A nanobody against the repressor AseR

The target was the bacterial HTH-type transcriptional repressor AseR: MAHITFTETVTIHQALSDPLRILIMRLLMERELCVCELVRALEEPQYKVSRHLAVLKNAGLVRDWREGTWMHYELAPTLPETWMAALRALMAVWDTQTEIQATLWRLHQRADRKPGEAVGCCKE

The starting nanobody, numbered sequentially along its chain, was: QVQLQESGGGLVQAGGSLRLSCAVSGITVSDISSYWYRQAPGKQRELVAIILLNGGTQYADSAKGRFTISRDNTKNTVYLQMDNLKPEDTAVYYCNAGNLNGEYWGQGTQVTVSS

Predicted structure:
């Protein structure tokens, strides 16, 4: 099992002490998302979402990767299972909040996609 | 690879019930969030129900109290139980699931509710 130091534990808690970062984390617990999907669901400007994603990445909670010009984000695969279990427990608490529920609904409301059509990350 | 196959649609009188099924292959249903959408002719497709990874459910206002989404891990299948059906529920119903590689859609099943 990978060791996370006490200082790293504090950094993770600090990264989660923000409403927007909790919403981002909750969305990424559903699946990998590109930045435009996050911006759409959160209803926040991209520069602000990107800044908060950087905080989460520096805390070791998420990782990024590039597909062409678009950035994708996912939960860091290096997170210990003990932290994944803690995040799943927090998710149950977060899901009682109307703001979380509304943001999840917006993530999945996609009137512009057709059944059976291949989809890219951030379609025009 | 990942395939979704809907069934259970048909013609039903108002006030009746139907259960739609979405058989999933190529991925375990407990590893994805699953969704039901519907599209009536000339209308935009709308999200009807969600079942999240943790089993939590959400519904469109038009479906609350009448529709229930569920999954059966032993059959690798997602269901939409539709009770007290109304003519405005008439649409093609699609199951959808998403993962890291994008989204997967079924071909749809027609539900027609006559008055």
């Amino acid at each position: 099992m990978a060791h996370i130091t006490f200082t790293e534990t504090v950094t993770i808690h600090q990264a989660l002490s923000d409403p927007l970062r909790i919403l981002i984390m909750r969305l990424l617990m559903e699946r990998e998302l590109c930045v435009c999907e996050l911006v759409r669901a959160l209803e926040e400007p991209q520069y602000k979402v990107s800044r908060h994603l950087a905080v989460l990445k520096n805390a070791g909670l998420v990782r990024d990767w590039r597909e062409g010009t678009w950035m994708h984000y996912e939960l860091a695969p290096t997170l210990p299972e003990t932290w994944m279990a803690a995040l799943r427990a927090l998710m149950a608490v977060w899901d009682t909040q109307t703001e979380i529920q509304a943001t999840l609904w917006r993530l999945h409301q996609r009137a512009d996609r057709k059944p059976g059509e291949a989809v890219g990350c951030c379609k025009e | 690879q990942v395939q979704l196959q809907e069934s259970g649609g048909g013609l039903v009188q108002a006030g009746g019930s139907l259960r739609l099924s979405c058989a999933v292959s190529g991925i375990t249903v407990s590893d994805i969030s699953s969704y039901w959408y519907r599209q009536a002719p000339g209308k935009q497709r709308e999200l009807v129900a969600i079942i999240l990874l943790n089993g939590g459910t959400q519904y469109a206002d038009s479906a609350k109290g009448r529709f229930t989404i569920s999954r059966d891990n032993t059959k690798n299948t997602v269901y939409l139980q539709m009770d007290n059906l109304k003519p405005e529920d008439t649409a093609v119903y699609y199951c959808n699931a998403g993962n890291l590689n994008g989204e997967y859609w079924g071909q749809g099943t027609q539900v027609t509710v006559s008055s």

All structures and binding outcomes here were computed, and none was measured.

Step 1. Computationally, the binder carrying glycine in place of Leu52, leucine in place of Gln58 (both CDR2) and serine in place of Gly98 (CDR3) bound far less favorably than the starting design, which remained the incumbent. Gln58 had rested on target Trp105, while the other two only grazed AseR. The variant had no reliable pose, leaving the cause unresolved.

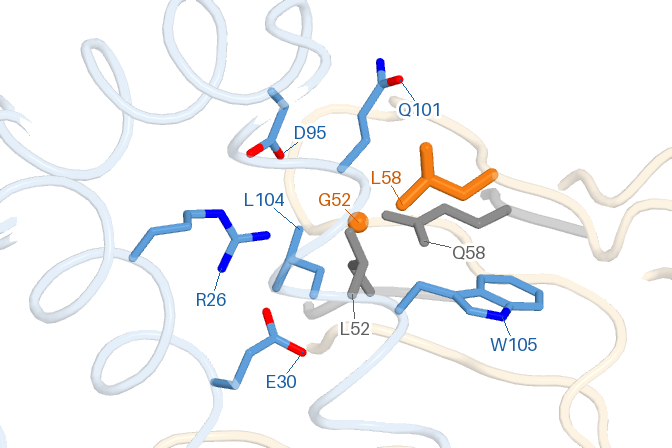
Leucine in place of Gln58 and glycine in place of Leu52 near target Asp95, Leu104 and Trp105, with old side chains gray, new ones orange and target residues blue. The close-ups each come from a single predicted structure, whose polar contacts are dashed; the description keeps to bonds found in a majority of the models.

Step 2. Tyrosine in place of Gly98, glycine in place of Asn99 and tyrosine in place of Gly102, all in CDR3, left predicted binding about the same. Tyr98 leaned on target Arg31, but position 99 lost its light touch there and position 102 still made no lasting contact. None was kept.

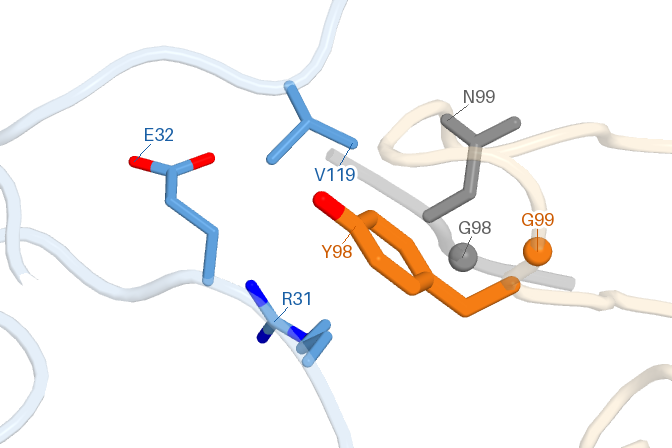
Tyrosine in place of Gly98 and glycine in place of Asn99 near target Arg31 and Glu32.

Step 3. Taken on its own, phenylalanine in place of Gly56 in CDR2 appeared to favor binding in the model. The ring reached target Gln101, where glycine had offered nothing. Elsewhere, binder Ser33 and Tyr37 gained hydrogen bonds to target Arg26 and His108, and binder Tyr35 settled against target Glu30, so the benefit may have been partly indirect. This became the incumbent.

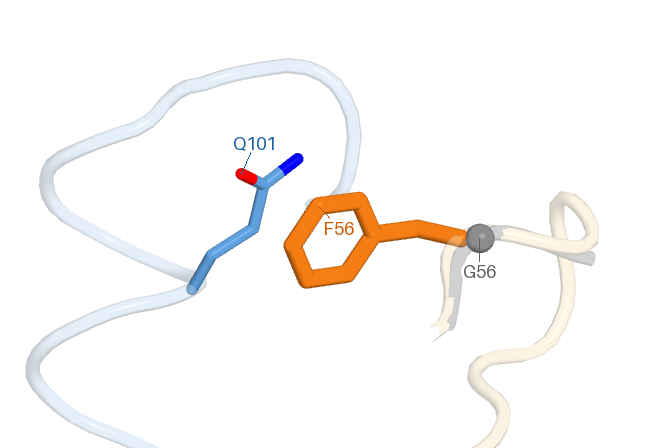
Phenylalanine in place of Gly56 beside target Gln101, with the old binder laid onto the new pose.

Step 4. I'd call serine in place of Gly98 neutral for predicted binding. The hydroxyl turned a glancing contact with target Glu30 into a hydrogen bond, but binder Ser33, Tyr35 and Asn54 lost contacts, perhaps offsetting it. The incumbent stood.

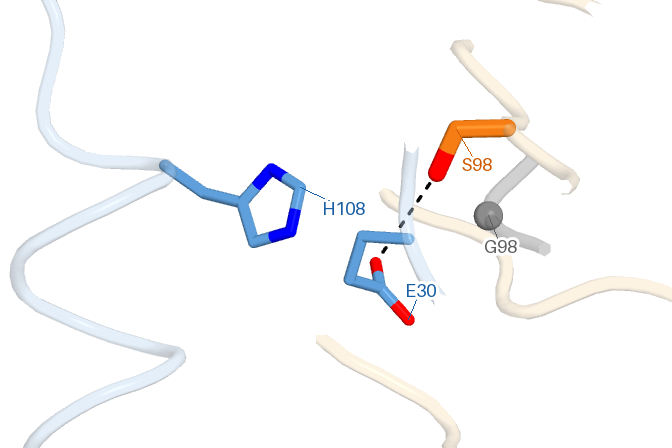
Serine in place of Gly98 near target Glu30 and His108.

Step 5. With leucine in place of Phe56, the predicted result was a loss of binding. Leucine lay against target Asp95 rather than Gln101, which binder Gln58 took up. The neighboring contacts gained in step 3 disappeared, suggesting that leucine could not support the same fit. Phe56 stayed.

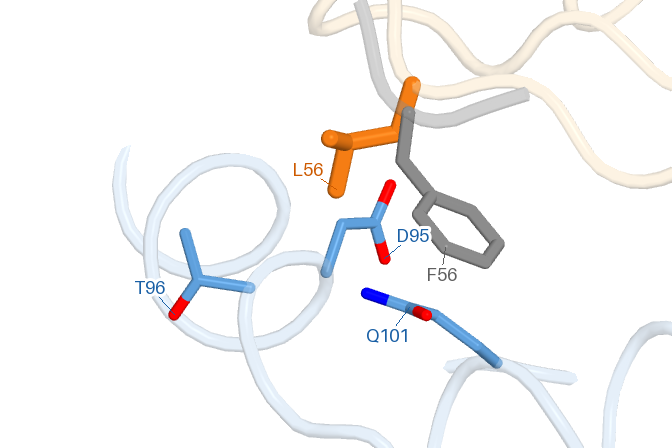
Leucine in place of Phe56 near target Asp95, Thr96 and Gln101.

Step 6. The binder bearing arginine in place of Ile50 in CDR2 was predicted to stick far worse than the incumbent, and was discarded. Isoleucine had sat against target Trp105. No trustworthy pose emerged, but a long, charged side chain probably fitted poorly in that hydrophobic contact.

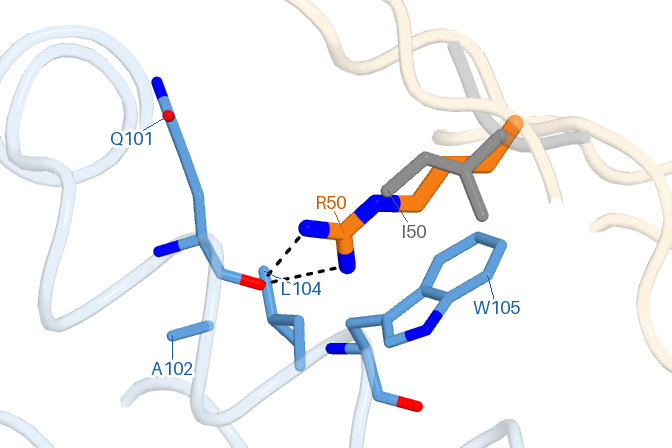
Arginine in place of Ile50 near target Leu104 and Trp105.

Step 7. Computationally, the binder carrying leucine in place of Phe56 and isoleucine in place of both Leu100 and Glu103 in CDR3 bound less favorably than the incumbent. Ile100 gained a backbone hydrogen bond with target Met29 and packed against Leu75, but Ile103 could not keep glutamate's salt bridge to target Arg31. Leu56 moved to target Thr96 and, having already hurt alone, could have explained the decline. All were dropped.

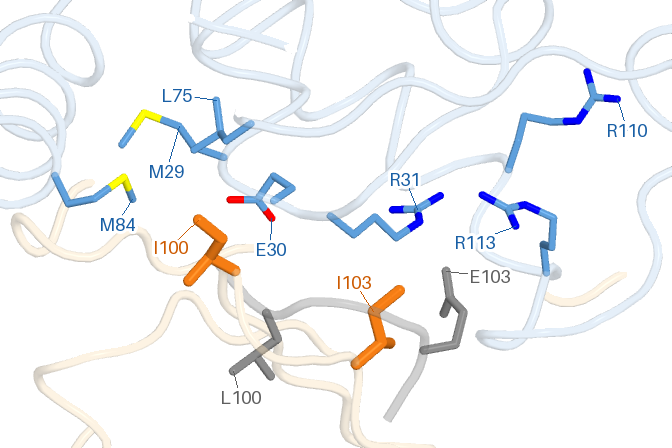
Isoleucine in place of Leu100 and Glu103 near target Met29, Arg31 and Leu75.

Step 8. Arginine in place of Tyr35 in CDR1 strengthened the predicted interaction. Tyrosine had hydrogen-bonded to target Glu30 and His108. Arginine kept the His108 bond and packing while forming a salt bridge with Glu30, so charge complementarity was the likely gain. Binder Ile50 and Gln58 also reached target His108 and Gln101, respectively, though a few other contacts lapsed. Arg35 was carried forward.

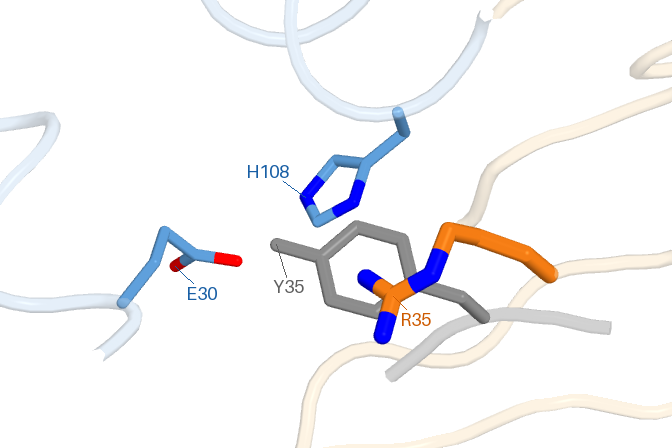
Arginine in place of Tyr35 with target Glu30 and His108.

Step 9. Taken on its own, glycine in place of Leu53 in CDR2 appeared binding-neutral in the model. Leucine had only brushed target Met91, so losing that contact presumably cost little. The incumbent was unchanged.

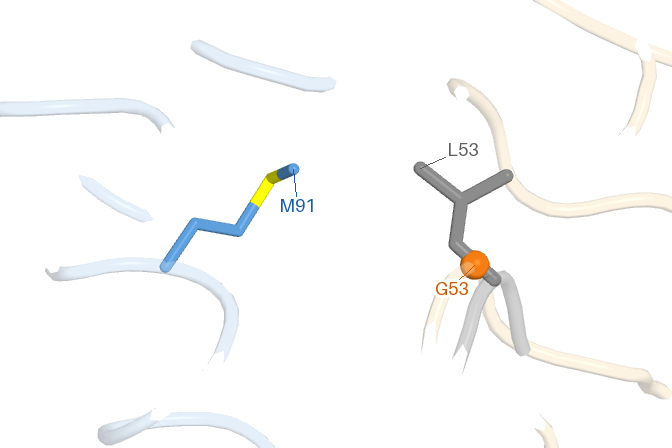
Glycine in place of Leu53 near target Met91.

Step 10. I'd call lysine in place of Leu52 a loser for predicted binding. Leucine had packed against target Asp95 and Leu104. Lysine kept only Leu104 and formed no salt bridge with the aspartate, so it may have brought a charge into the interface without a partner. Leu52 was retained.

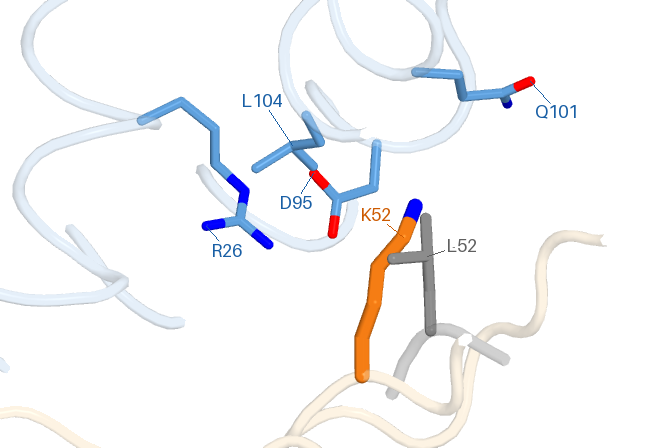
Lysine in place of Leu52 near target Arg26, Asp95 and Leu104.

Step 11. With tryptophan in place of Leu100, the predicted result was an improvement in binding. Leucine had covered target Met29 and Leu75; the larger ring also reached Met84, and its backbone hydrogen-bonded with that of Met29. Fuller coverage of this hydrophobic patch probably helped, as may a new salt bridge from binder Asp31 to target Arg88 and renewed packing of binder Leu53 on target Met91. This became the incumbent.

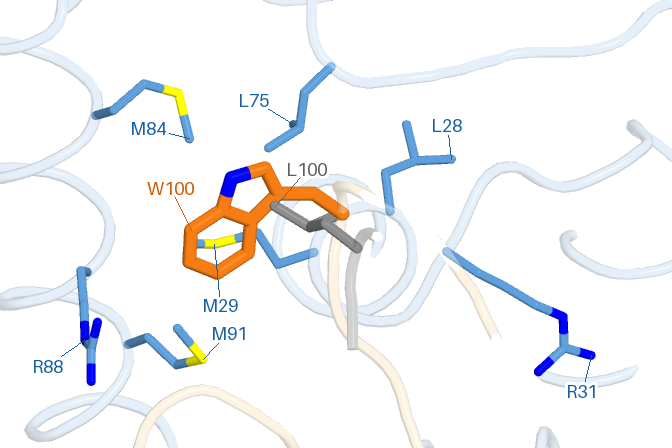
Tryptophan in place of Leu100 among target Met29, Leu75, Met84 and Arg88.

Step 12. The binder bearing glycine in place of Asn101 in CDR3 was predicted to stick about as well as the incumbent. Neither residue made a lasting contact with AseR, and the mutation was not kept.

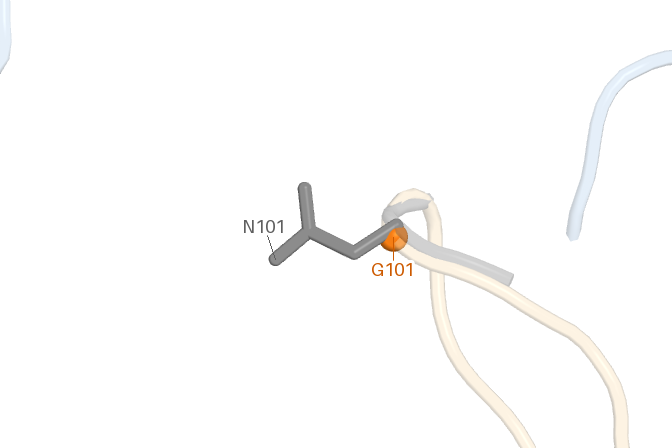
Glycine in place of Asn101, with no target residue close enough to be drawn.

Step 13. Computationally, the binder carrying leucine in place of Ser30 in CDR1, glycine in place of Phe56 and serine in place of Gly98 bound more favorably than the incumbent, and replaced it. Position 30 lost a backbone hydrogen bond to target Arg88, and position 56 let go of target Gln101. However, Ser98 lay against target Arg31, both it and binder Asn99 hydrogen-bonded to the backbone of target Glu30, and binder Glu103 gained a salt bridge to target Arg110. Better anchoring of CDR3 was a plausible cause, but Ser98 alone had been neutral earlier, and no single mutation could be credited.

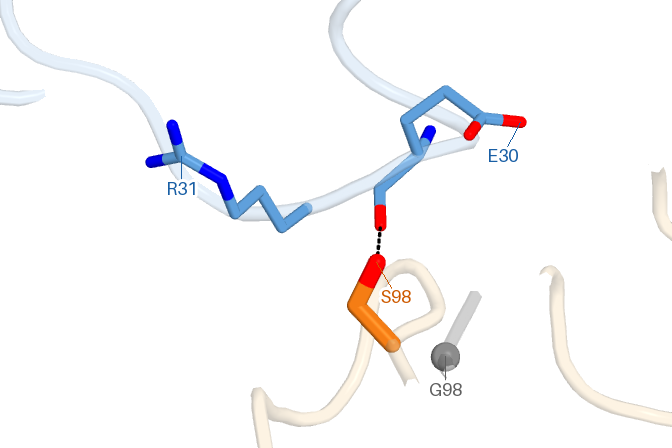
Serine in place of Gly98 beside target Glu30 and Arg31.

Step 14. Valine in place of Ile50, proline in place of Leu53 and isoleucine in place of Asn96 in CDR3 together weakened the predicted interaction. The shorter valine kept target Trp105 but lost His108, proline still met target Met91, and position 96 lost a faint contact with target Arg110. The salt bridges to target Arg88 and Arg110 also broke. These losses may have added up, and the set was rejected.

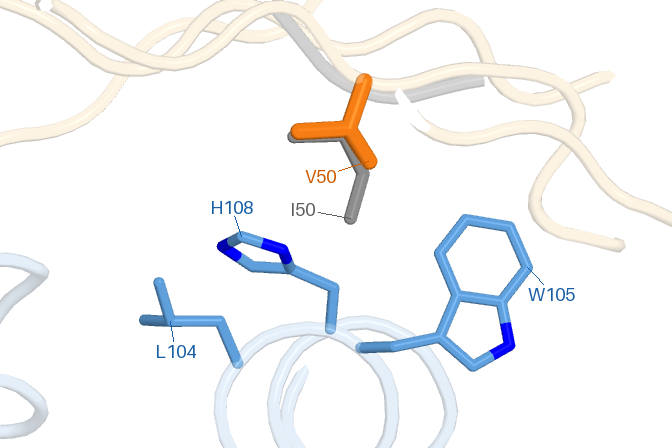
Valine in place of Ile50 near target Leu104, Trp105 and His108.

Step 15. Taken together, tyrosine in place of Leu30, valine in place of Ser98 and tyrosine in place of Asn99 appeared to disfavor binding strongly in the model. Tyr30 made no lasting contact, Val98 packed on target Glu30, and Tyr99 on target Arg88. The pose shifted, and binder positions 98 to 100 lost their hydrogen bonds to the backbone of target Met29 and Glu30, suggesting that CDR3 had come unmoored. The incumbent stood.

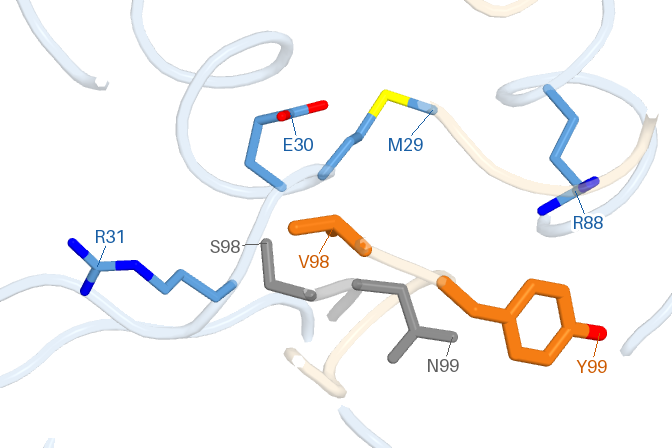
Valine in place of Ser98 and tyrosine in place of Asn99 near target Met29, Glu30 and Arg88.

Step 16. I'd call aspartate in place of Arg35, tyrosine in place of Ser98 and aspartate in place of Trp100 a heavy loser for predicted binding. Asp35 still held target His108 but gave up the Glu30 salt bridge, while Tyr98 traded the Glu30 backbone bond for one to His108. Asp100 left the hydrophobic patch and sat near the like charges of target Glu32 and Glu74. Lost packing and repulsion probably both contributed. None was kept.

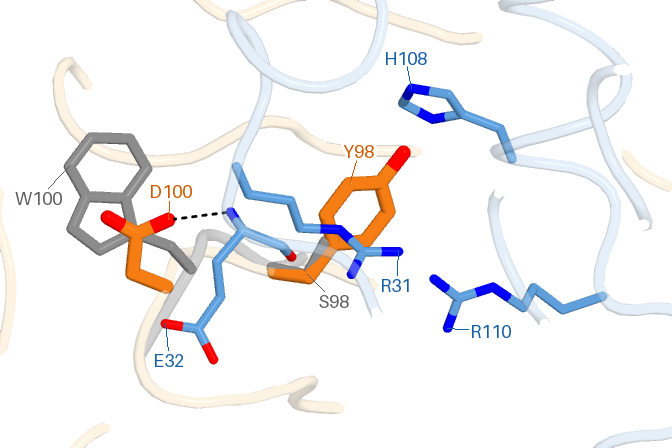
Aspartate in place of Trp100 and tyrosine in place of Ser98 near target Arg31, Glu32 and His108, with the old binder laid onto the new pose.

Step 17. With tyrosine in place of Ser98, glutamate in place of Asn99 and aspartate in place of Trp100, the predicted result was a large loss of binding. The original residues had gripped target Met29 to Arg31, whereas the variant found no dependable pose and was discarded. Keeping binder Arg35 did not rescue it; losing the tryptophan was a likely cause, though not an isolated one.

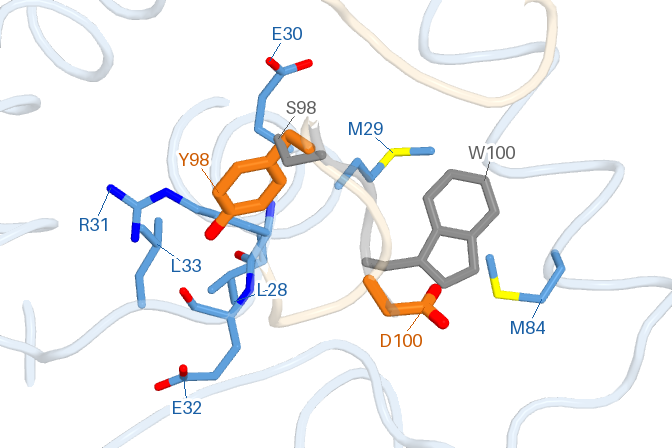
Aspartate in place of Trp100 and tyrosine in place of Ser98 near target Met29, Glu30 and Met84, with the variant laid onto the earlier design's pose.

Step 18. The binder bearing phenylalanine in place of Leu53 was predicted to stick about as well as the incumbent. The ring kept target Met91 and added Met29 without evident benefit, so Leu53 stayed.

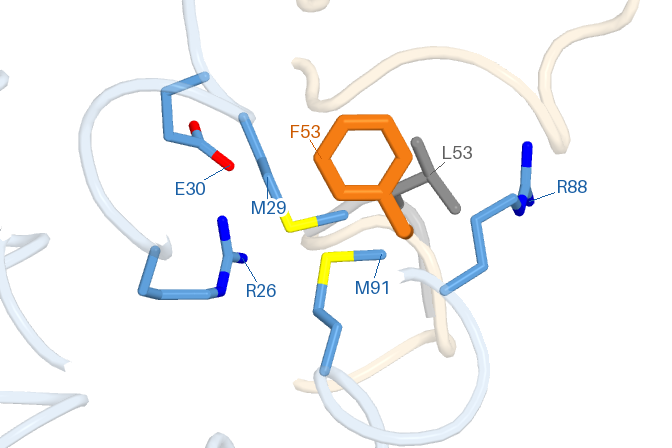
Phenylalanine in place of Leu53 near target Met29 and Met91.

The best design came from step 13 and differed from the start by Leu30, Arg35, Ser98 and Trp100. It had a confidently modelled interface and was predicted to bind far better than the starting nanobody: QVQLQESGGGLVQAGGSLRLSCAVSGITVLDISSRWYRQAPGKQRELVAIILLNGGTQYADSAKGRFTISRDNTKNTVYLQMDNLKPEDTAVYYCNASNWNGEYWGQGTQVTVSS

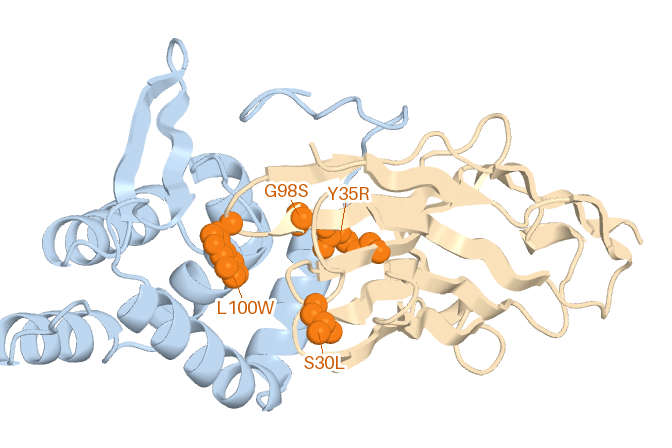
The final complex, with the target pale blue, the binder pale orange and side chains that differ from the start as orange spheres.

The predictions favored a large aromatic residue at binder position 100, covering target Met29, Leu75, Met84 and Arg88, and arginine at 35, pairing with target Glu30 while holding His108. Small polar residues at binder 98 and 99 accompanied hydrogen bonding to the target backbone, and acidic residues at binder 31 and 103 complemented the target's arginines. Hydrophobic Leu47, Ile50 and Leu52 on the binder suited the target helix bearing Leu104, Trp105 and His108, with binder Gln58 bonding to the backbone of target Gln101. Binder positions 53 and 101 tolerated the changes tried, and phenylalanine at 56 helped early but proved dispensable.

The predictions disfavored positive charge at binder 50 or 52 and leucine in place of Phe56. They also went against combinations that put an acid at binder 100 or disrupted the backbone pairing of CDR3 with target Met29 and Glu30.